The surface this binder covers is a largely hydrophobic patch, where leucines and isoleucines from several helices meet, bordered by polar side chains and both ends of the chain. It belongs to a DNA-binding XRE family transcriptional regulator from Bacteroidota. Every structure here is predicted and every outcome is inferred from those predictions, with nothing measured.

The target sequence is: MTKEELKNKIGKRIVELRTQKGWNQSDLARACGKDRQAMEKLENGKVNPTLYTLQEVASALEISLSELINF

The starting design, a minibinder of 76 residues, is: SNAASRNIPPKYLANLLAFGKVELENLQEAGKDPGKRAIVIAEARTLIRLFQEVAGDAPDVQALIERTRALIRELQ

Here is the predicted structure of the unmutated complex.
């Protein structure tokens, strides 16, 4: 798995999980304390997130980090 | 030990290992910058906790944990 492939898989997984909660991008951004533009970049695979960022997203979605990266 | 026989689907273990290898490479590169040492150590500890939580006794995961611990020791 390349770094680019990983960024895309993470972004798609985040969209999948927030959509299952009935949340739009702004809802998740607010829950994470991030602006919408930062969340858009993460969801579209435009950034390589830190593990800290991924842990914040997992917490907002009320899942474990291991569940977040289960793709 | 065979992590798949305990509680982990084989696909999840493969994805965890792929994720972990990429993240360890990122941390090794970032650790070359002395100004990032503390952050890299903290992130490496988070990566180890993730692996231990999900598949701590799988041989390939144990090897990745040990490589990540070696990075922490090198930076301390």
């Amino acid at each position: 798995m390349t770094k680019e492939e990983l960024k895309n898989k993470i972004g798609k997984r985040i969209v999948e999980l927030r959509t299952q909660k009935g949340w739009n991008q702004s809802d998740l951004a607010r829950a994470c304390g991030k602006d919408r533009q930062a969340m858009e970049k993460l969801e579209n695979g435009k950034v390589n997130p830190t593990l800290y960022t991924l842990q914040e997203v997992a917490s907002a979605l009320e899942i474990s980090l291991s569940e977040l990266i289960n793709f | 030990s065979n992590a798949a026989s305990r509680n982990i689907p084989p696909k999840y273990l493969a994805n965890l290992l792929a994720f972990g290898k990429v993240e360890l490479e990122n941390l090794q590169e970032a650790g070359k910058d002395p100004g990032k040492r503390a952050i890299v150590i903290a992130e490496a500890r988070t990566l180890i906790r993730l692996f231990q939580e999900v598949a701590g006794d799988a041989p390939d995961v144990q090897a990745l944990i040990e490589r990540t611990r070696a990075l922490i020791r090198e930076l301390q």

Two binder helices form the starting interface. On helix 1, Phe19 lies among hydrophobic target side chains, Ala18 and Val22 meet the target's N-terminal end, and Tyr12 and Asn15 hydrogen-bond to the backbone near its C-terminus. On helix 2, Glu43, Thr46 and Leu47 gather around target Leu51, while Leu50 reaches the target's last helix. Each round makes one swap in the running best, initially the starting design, and is judged against it.

Round 1 tries E43L on helix 2, replacing a glutamate that touches target Leu51 and hydrogen-bonds to the backbone of target Tyr52. The variant ranks far worse, and the binder can no longer be placed on the target with confidence. A leucine side chain cannot accept a hydrogen bond, so the swap probably removes an anchor.

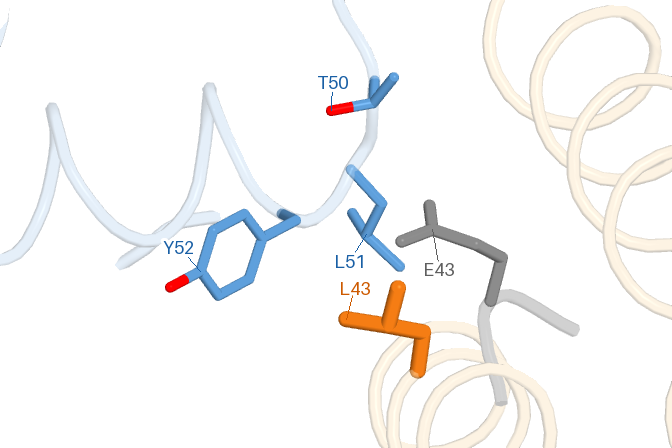
E43L beside target Thr50, Leu51 and Tyr52, with the old side chain in gray, the new one in orange and target residues in blue. These views use one predicted model apiece and draw its polar contacts as dashes; only those that persist from model to model count as bonds in the text.

In round 2, F19W enlarges the helix 1 ring that rests against target Leu6, Leu51, Leu54 and Ile69. This design ranks lower. Tryptophan keeps the leucines but loses Ile69, and binder Glu43 and Leu47 come away from target Leu51. The double ring may be too bulky to settle here without disturbing helix 2.

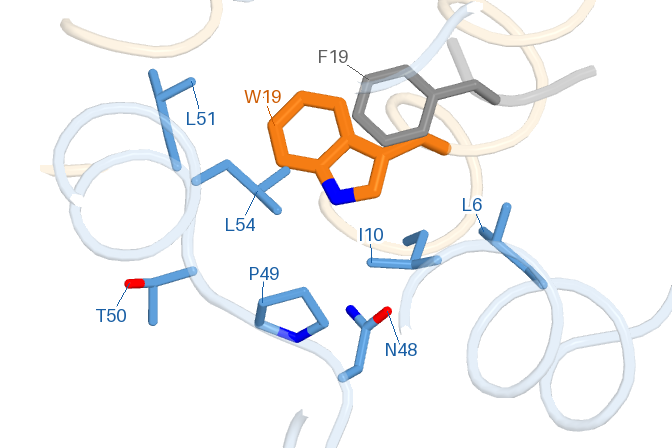
F19W among target residues including Leu6, Ile10, Leu51 and Leu54.

Round 3, E43M, puts a flexible nonpolar chain in place of the glutamate that meets target Leu51 and the Tyr52 backbone. The result is expected to be a much weaker binder. As with leucine, no reliable bound arrangement emerges, which suggests that hydrophobic contact cannot stand in for the carboxylate.

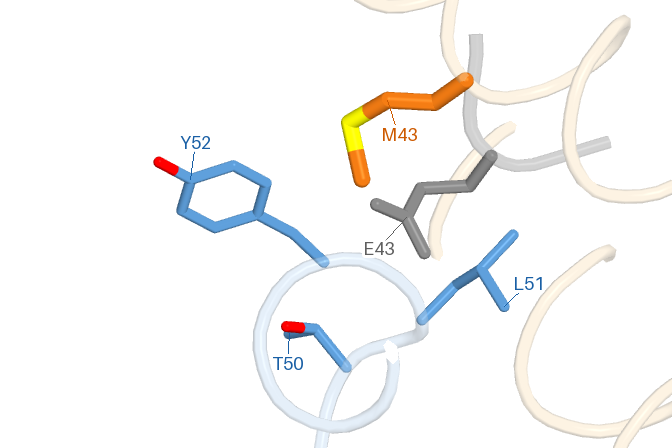
E43M shown with target Thr50, Leu51 and Tyr52.

With F19Y, round 4 adds a hydroxyl to the ring lying against target Leu6, Leu51, Leu54 and Ile69. The ranking is about the same, so Phe19 stays. Tyrosine holds all of these but Leu54, and binder Leu16 gains contact with target Ile69. The site seems to accommodate a single ring more readily than a double one.

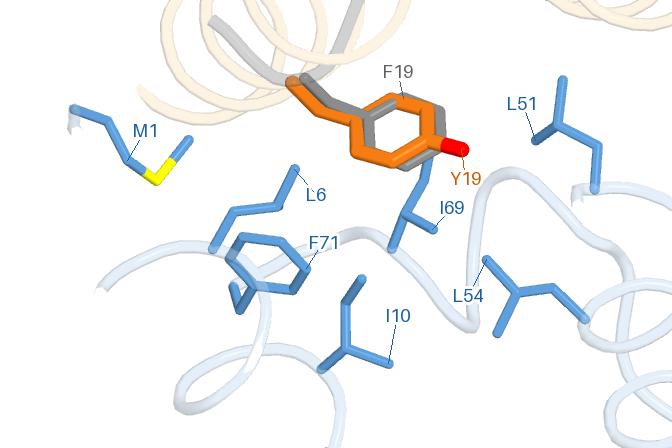
F19Y among target residues including Leu6, Leu51, Leu54 and Ile69.

Round 5 makes E23L on helix 1, where the glutamate only grazes target Asn48, Pro49 and Leu51. It ranks worse. The new leucine does reach target Leu51, but binder Glu43 loses its hold on that residue, and binder Tyr12 and Leu50 lose contacts with target Ser66. One added hydrophobic contact apparently does not repay the disturbance elsewhere.

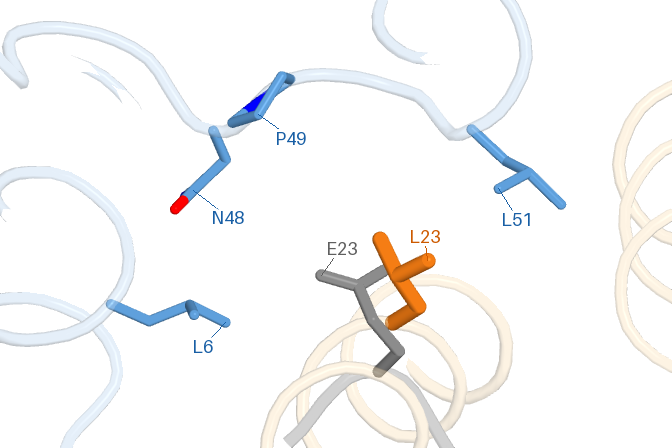
E23L near target Leu6, Asn48, Pro49 and Leu51.

Round 6 tests F51L at the binder's own position 51, a helix 2 phenylalanine with no lasting target contact. The design ranks better and becomes the running best. The leucine has no steady partner on the target either, but binder Glu53 gains a hydrogen bond to target Ser66, while binder Leu47 leaves target Leu51. The benefit is probably indirect, with the smaller side chain letting helix 2 sit differently.

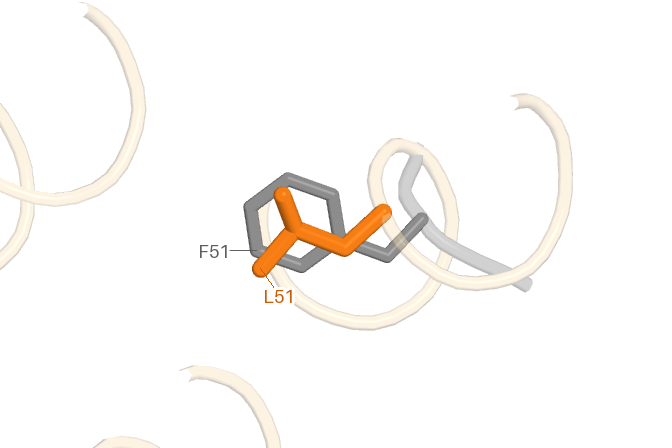
F51L on the binder, with no target residue near enough to draw.

In round 7, L50F places a ring where a helix 2 leucine touches target Leu65, Ser66 and Ile69. This ranks far lower. Phenylalanine trades Ser66 for target Leu51, binder Phe19 loses target Ile10, and binder Tyr12 loses its backbone hydrogen bond. Extra bulk on helix 2 may be unseating helix 1.

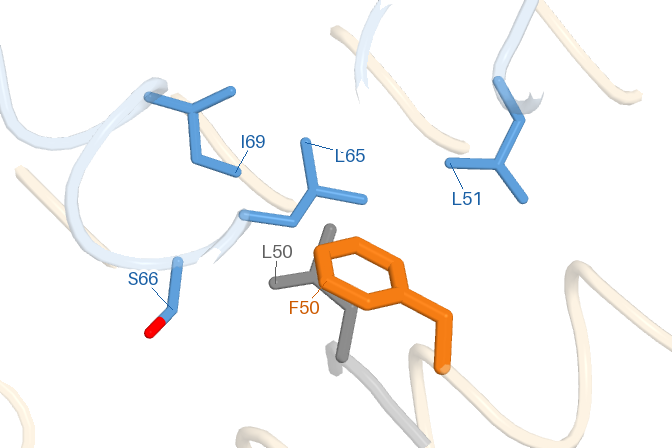
L50F with target Leu51, Leu65, Ser66 and Ile69.

Round 8, T46S, removes a methyl group from a helix 2 threonine that now touches target Gln55. The variant ranks higher, and the swap is carried forward alongside F51L. Serine makes no persistent target contact, and the binder shifts: its Lys11 reaches target Phe71, and its Tyr12 leans on target Leu65 and Ser66, giving up the backbone hydrogen bond. Losing the branched side chain plausibly allows this new seating.

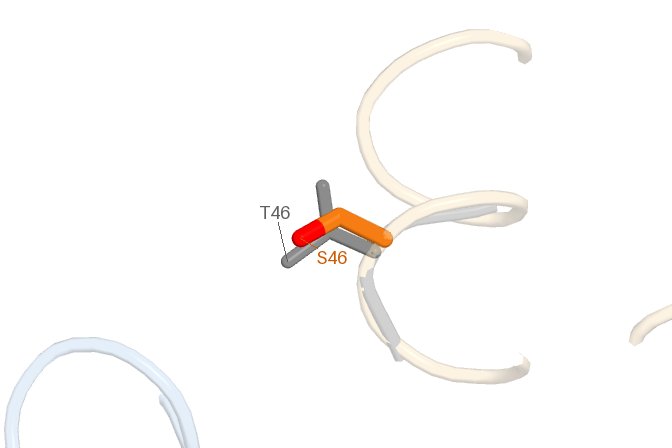
T46S with the old binder laid onto the new pose and no target residue close enough to show.

Round 9 introduces G20M, adding a long side chain where a helix 1 glycine just brushes target Leu51. A much weaker binder is expected. Methionine contacts target Leu51, but binder Leu16 and Phe19 both lose it. Glycine probably leaves the room that lets these neighbours close in.

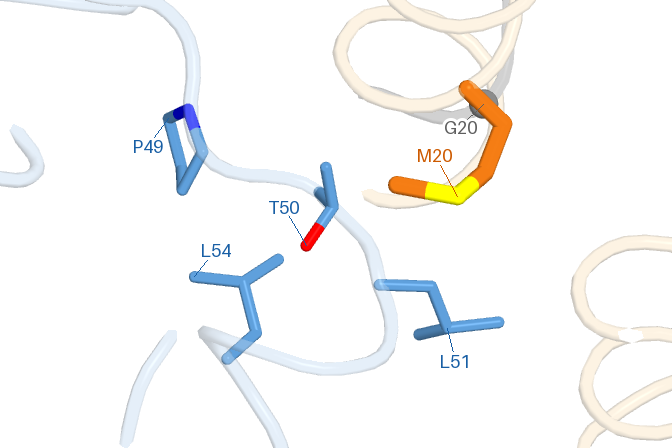
G20M beside target Pro49, Thr50, Leu51 and Leu54.

The swap in round 10 is E23H. In the running best, binder Glu23 now lies against target Thr50 and hydrogen-bonds to the backbone of target Leu51. Histidine ranks far worse. It touches both residues without making the bond, the binder moves, and its Asn15 loses a hydrogen bond to the backbone of target Ile69. A carboxylate, a good acceptor for a backbone NH, appears to hold the helix in register.

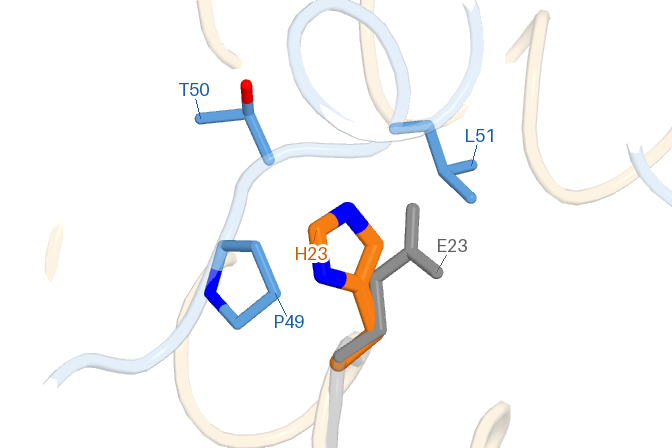
E23H near target Pro49, Thr50 and Leu51, with the old binder laid onto the new pose.

Round 11 reverses a charge with K11E, at the helix 1 lysine resting on target Phe71. The design ranks much lower. Glutamate finds no stable partner, the pose shifts, and binder Asn15 again loses its bond to target Ile69. Since Phe71 ends the target chain as modelled, repulsion from its terminal carboxylate is one possible cause.

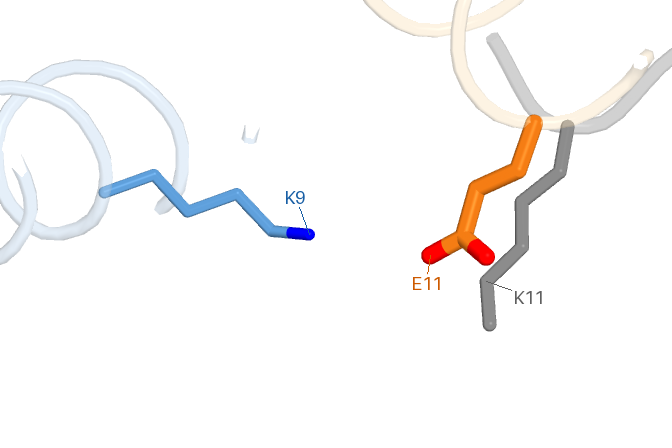
K11E and target Lys9, with the old binder overlaid on the new pose.

In round 12, L16A shortens a helix 1 leucine that contacts target Leu51. It ranks worse. Alanine scarcely reaches target Leu51 and Ile69, and binder Phe19 also loses target Leu51. The longer side chain is likely needed to complete the hydrophobic cluster there.

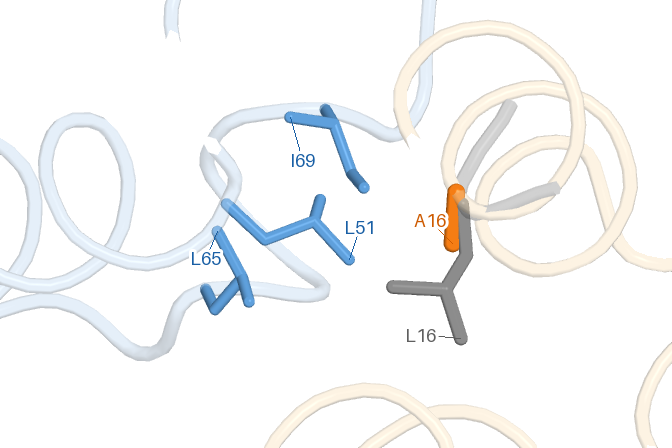
L16A with target Leu51, Leu65 and Ile69.

Round 13, Y12A, shortens a helix 1 tyrosine that lies across target Leu65, Ser66 and Ile69. This variant is expected to be a stronger binder and takes over as the running best. Alanine fits against target Ser66, Ile69 and Asn70, and binder Pro9 now meets Asn70 too, although binder Asn15 stops packing against Ile69. A small side chain may let this end of the helix lie more snugly along the target's tail.

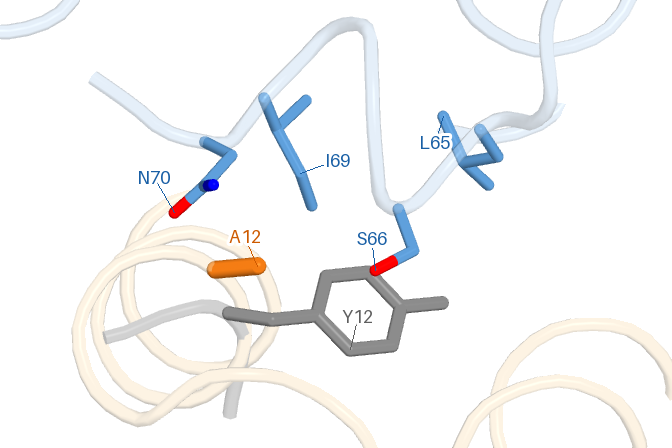
Y12A beside target Leu65, Ser66, Ile69 and Asn70.

Round 14 tries P9Y in the loop before helix 1, where proline touches target Asn70. The ranking hardly moves, and proline is kept. Tyrosine touches the same residue and adds no other, so its extra bulk probably goes unused at this edge.

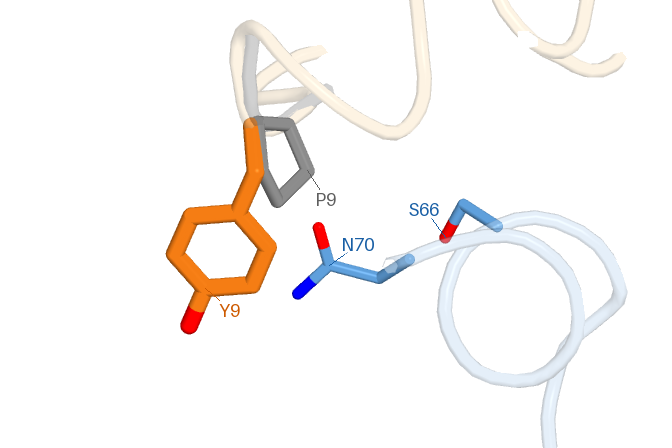
P9Y near target Ser66 and Asn70.

With E23D, round 15 takes a methylene from the glutamate that touches target Thr50 and bonds to the target's Leu51 backbone. The two designs rank about equally, and Glu23 remains. Aspartate preserves both interactions, with some packing gained and lost elsewhere. Set beside leucine and histidine, this suggests that the carboxylate matters more than chain length.

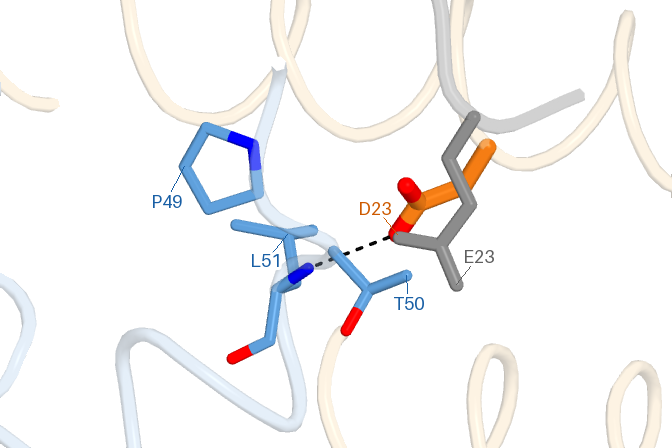
E23D with target Pro49, Thr50 and Leu51.

In round 16, L47H puts a polar ring in place of a helix 2 leucine that is again touching target Leu51. It ranks about level and is not adopted. Histidine keeps the contact, though binder Phe19 loses its own with that leucine. Position 47 does not seem to demand a purely hydrophobic residue.

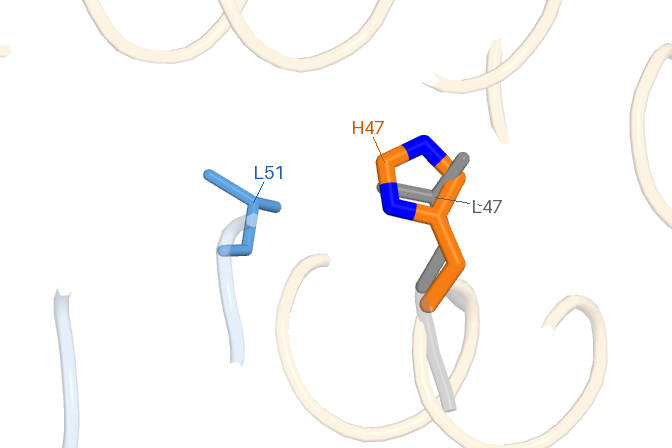
L47H next to target Leu51.

Round 17 makes L51Y at binder Leu51, which by now touches the target's Leu51. The variant ranks lower. Tyrosine maintains that contact, while binder Leu50 exchanges target Tyr52 for Leu65. Together with the earlier phenylalanine, this points to aromatic bulk fitting poorly in this part of helix 2.

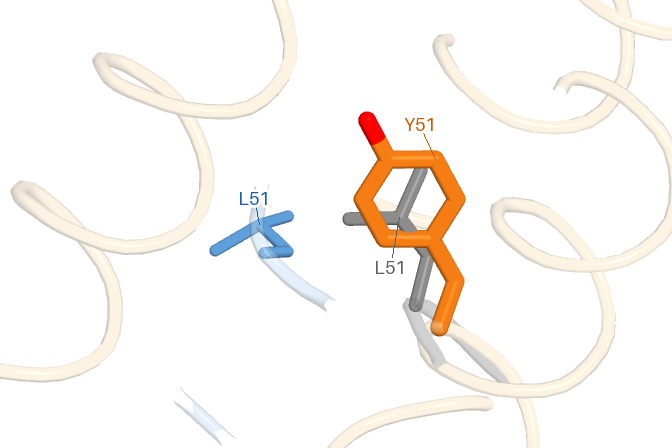
The binder's L51Y swap beside the target's Leu51.

Round 18, L51S, gives the same position a small polar side chain in place of the leucine touching target Leu51. The ranking is essentially unchanged, so leucine stays. Serine only skims target Leu51, and binder Phe19 loses contact with that residue. The earlier gain from F51L therefore probably owes more to removing the ring than to adding leucine.

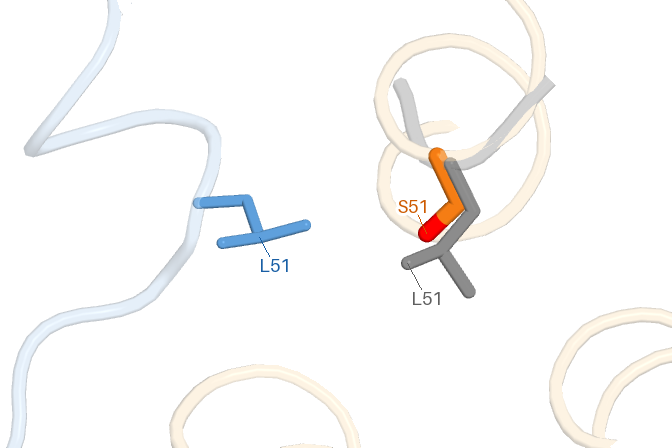
The binder's L51S swap beside the target's Leu51.

Round 19 tests K11Q, removing the charge from the helix 1 residue that rests on target Phe71. It ranks about the same, and lysine is retained. Glutamine keeps the contact and adds a hydrogen bond to the Phe71 backbone. A positive charge thus looks dispensable, and the trouble with glutamate was more likely its negative one.

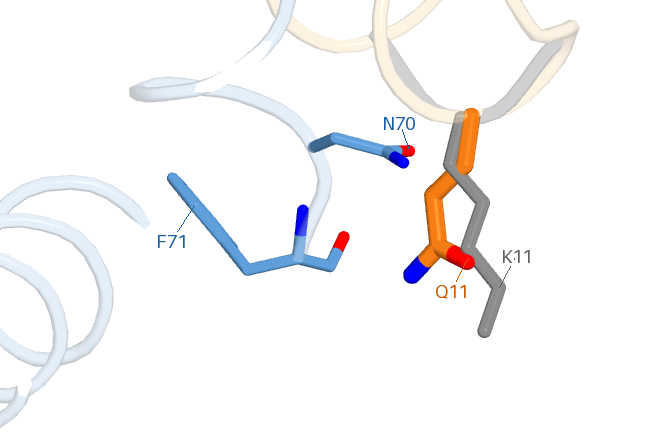
K11Q with target Asn70 and Phe71.

The best design overall carries Y12A+T46S+F51L. It ranks far better than the start, and its interface is predicted with confidence.

Its sequence is: SNAASRNIPPKALANLLAFGKVELENLQEAGKDPGKRAIVIAEARSLIRLLQEVAGDAPDVQALIERTRALIRELQ

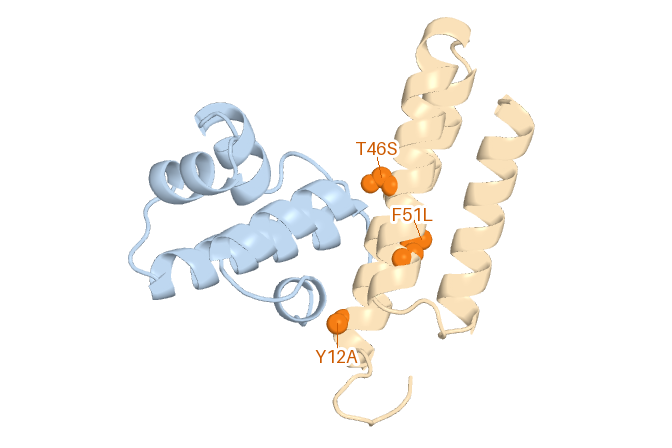
The whole final complex, with the target in pale blue, the binder in pale orange and the side chains that differ from the start as orange spheres.

Against this target, the predictions favor a hydrophobic centre built around target Leu51 and Ile69. Binder position 19 carries much of it, reaching target Leu6, Ile10, Pro49, Leu51, Leu54, Ile69 and Phe71 in the best design, and suits phenylalanine or tyrosine better than tryptophan. Around it on the binder, leucine is preferred to alanine at 16 and to phenylalanine at 50, and glycine to methionine at 20.

They also favor polar side chains that engage the target's backbone. Binder position 23 does best with glutamate or aspartate, bonding to target Leu51, while binder Asn15, never varied, bonds to target Ile69 and Phe71. Binder Glu43 is worth keeping because nonpolar replacements undo the starting pose, although it is not among the final contacts.

Finally, the predictions favor modest size at several binder positions: alanine at 12, serine at 46, and leucine or serine at 51. Positions 9 and 47 each tolerate the one alternative tried, and 11 accepts lysine or glutamine. What they advise against is a negative charge at 11, loss of the carboxylate at 23 or 43, and bulky side chains at 12, 20, 50 and 51 that may keep the helices from settling onto the target.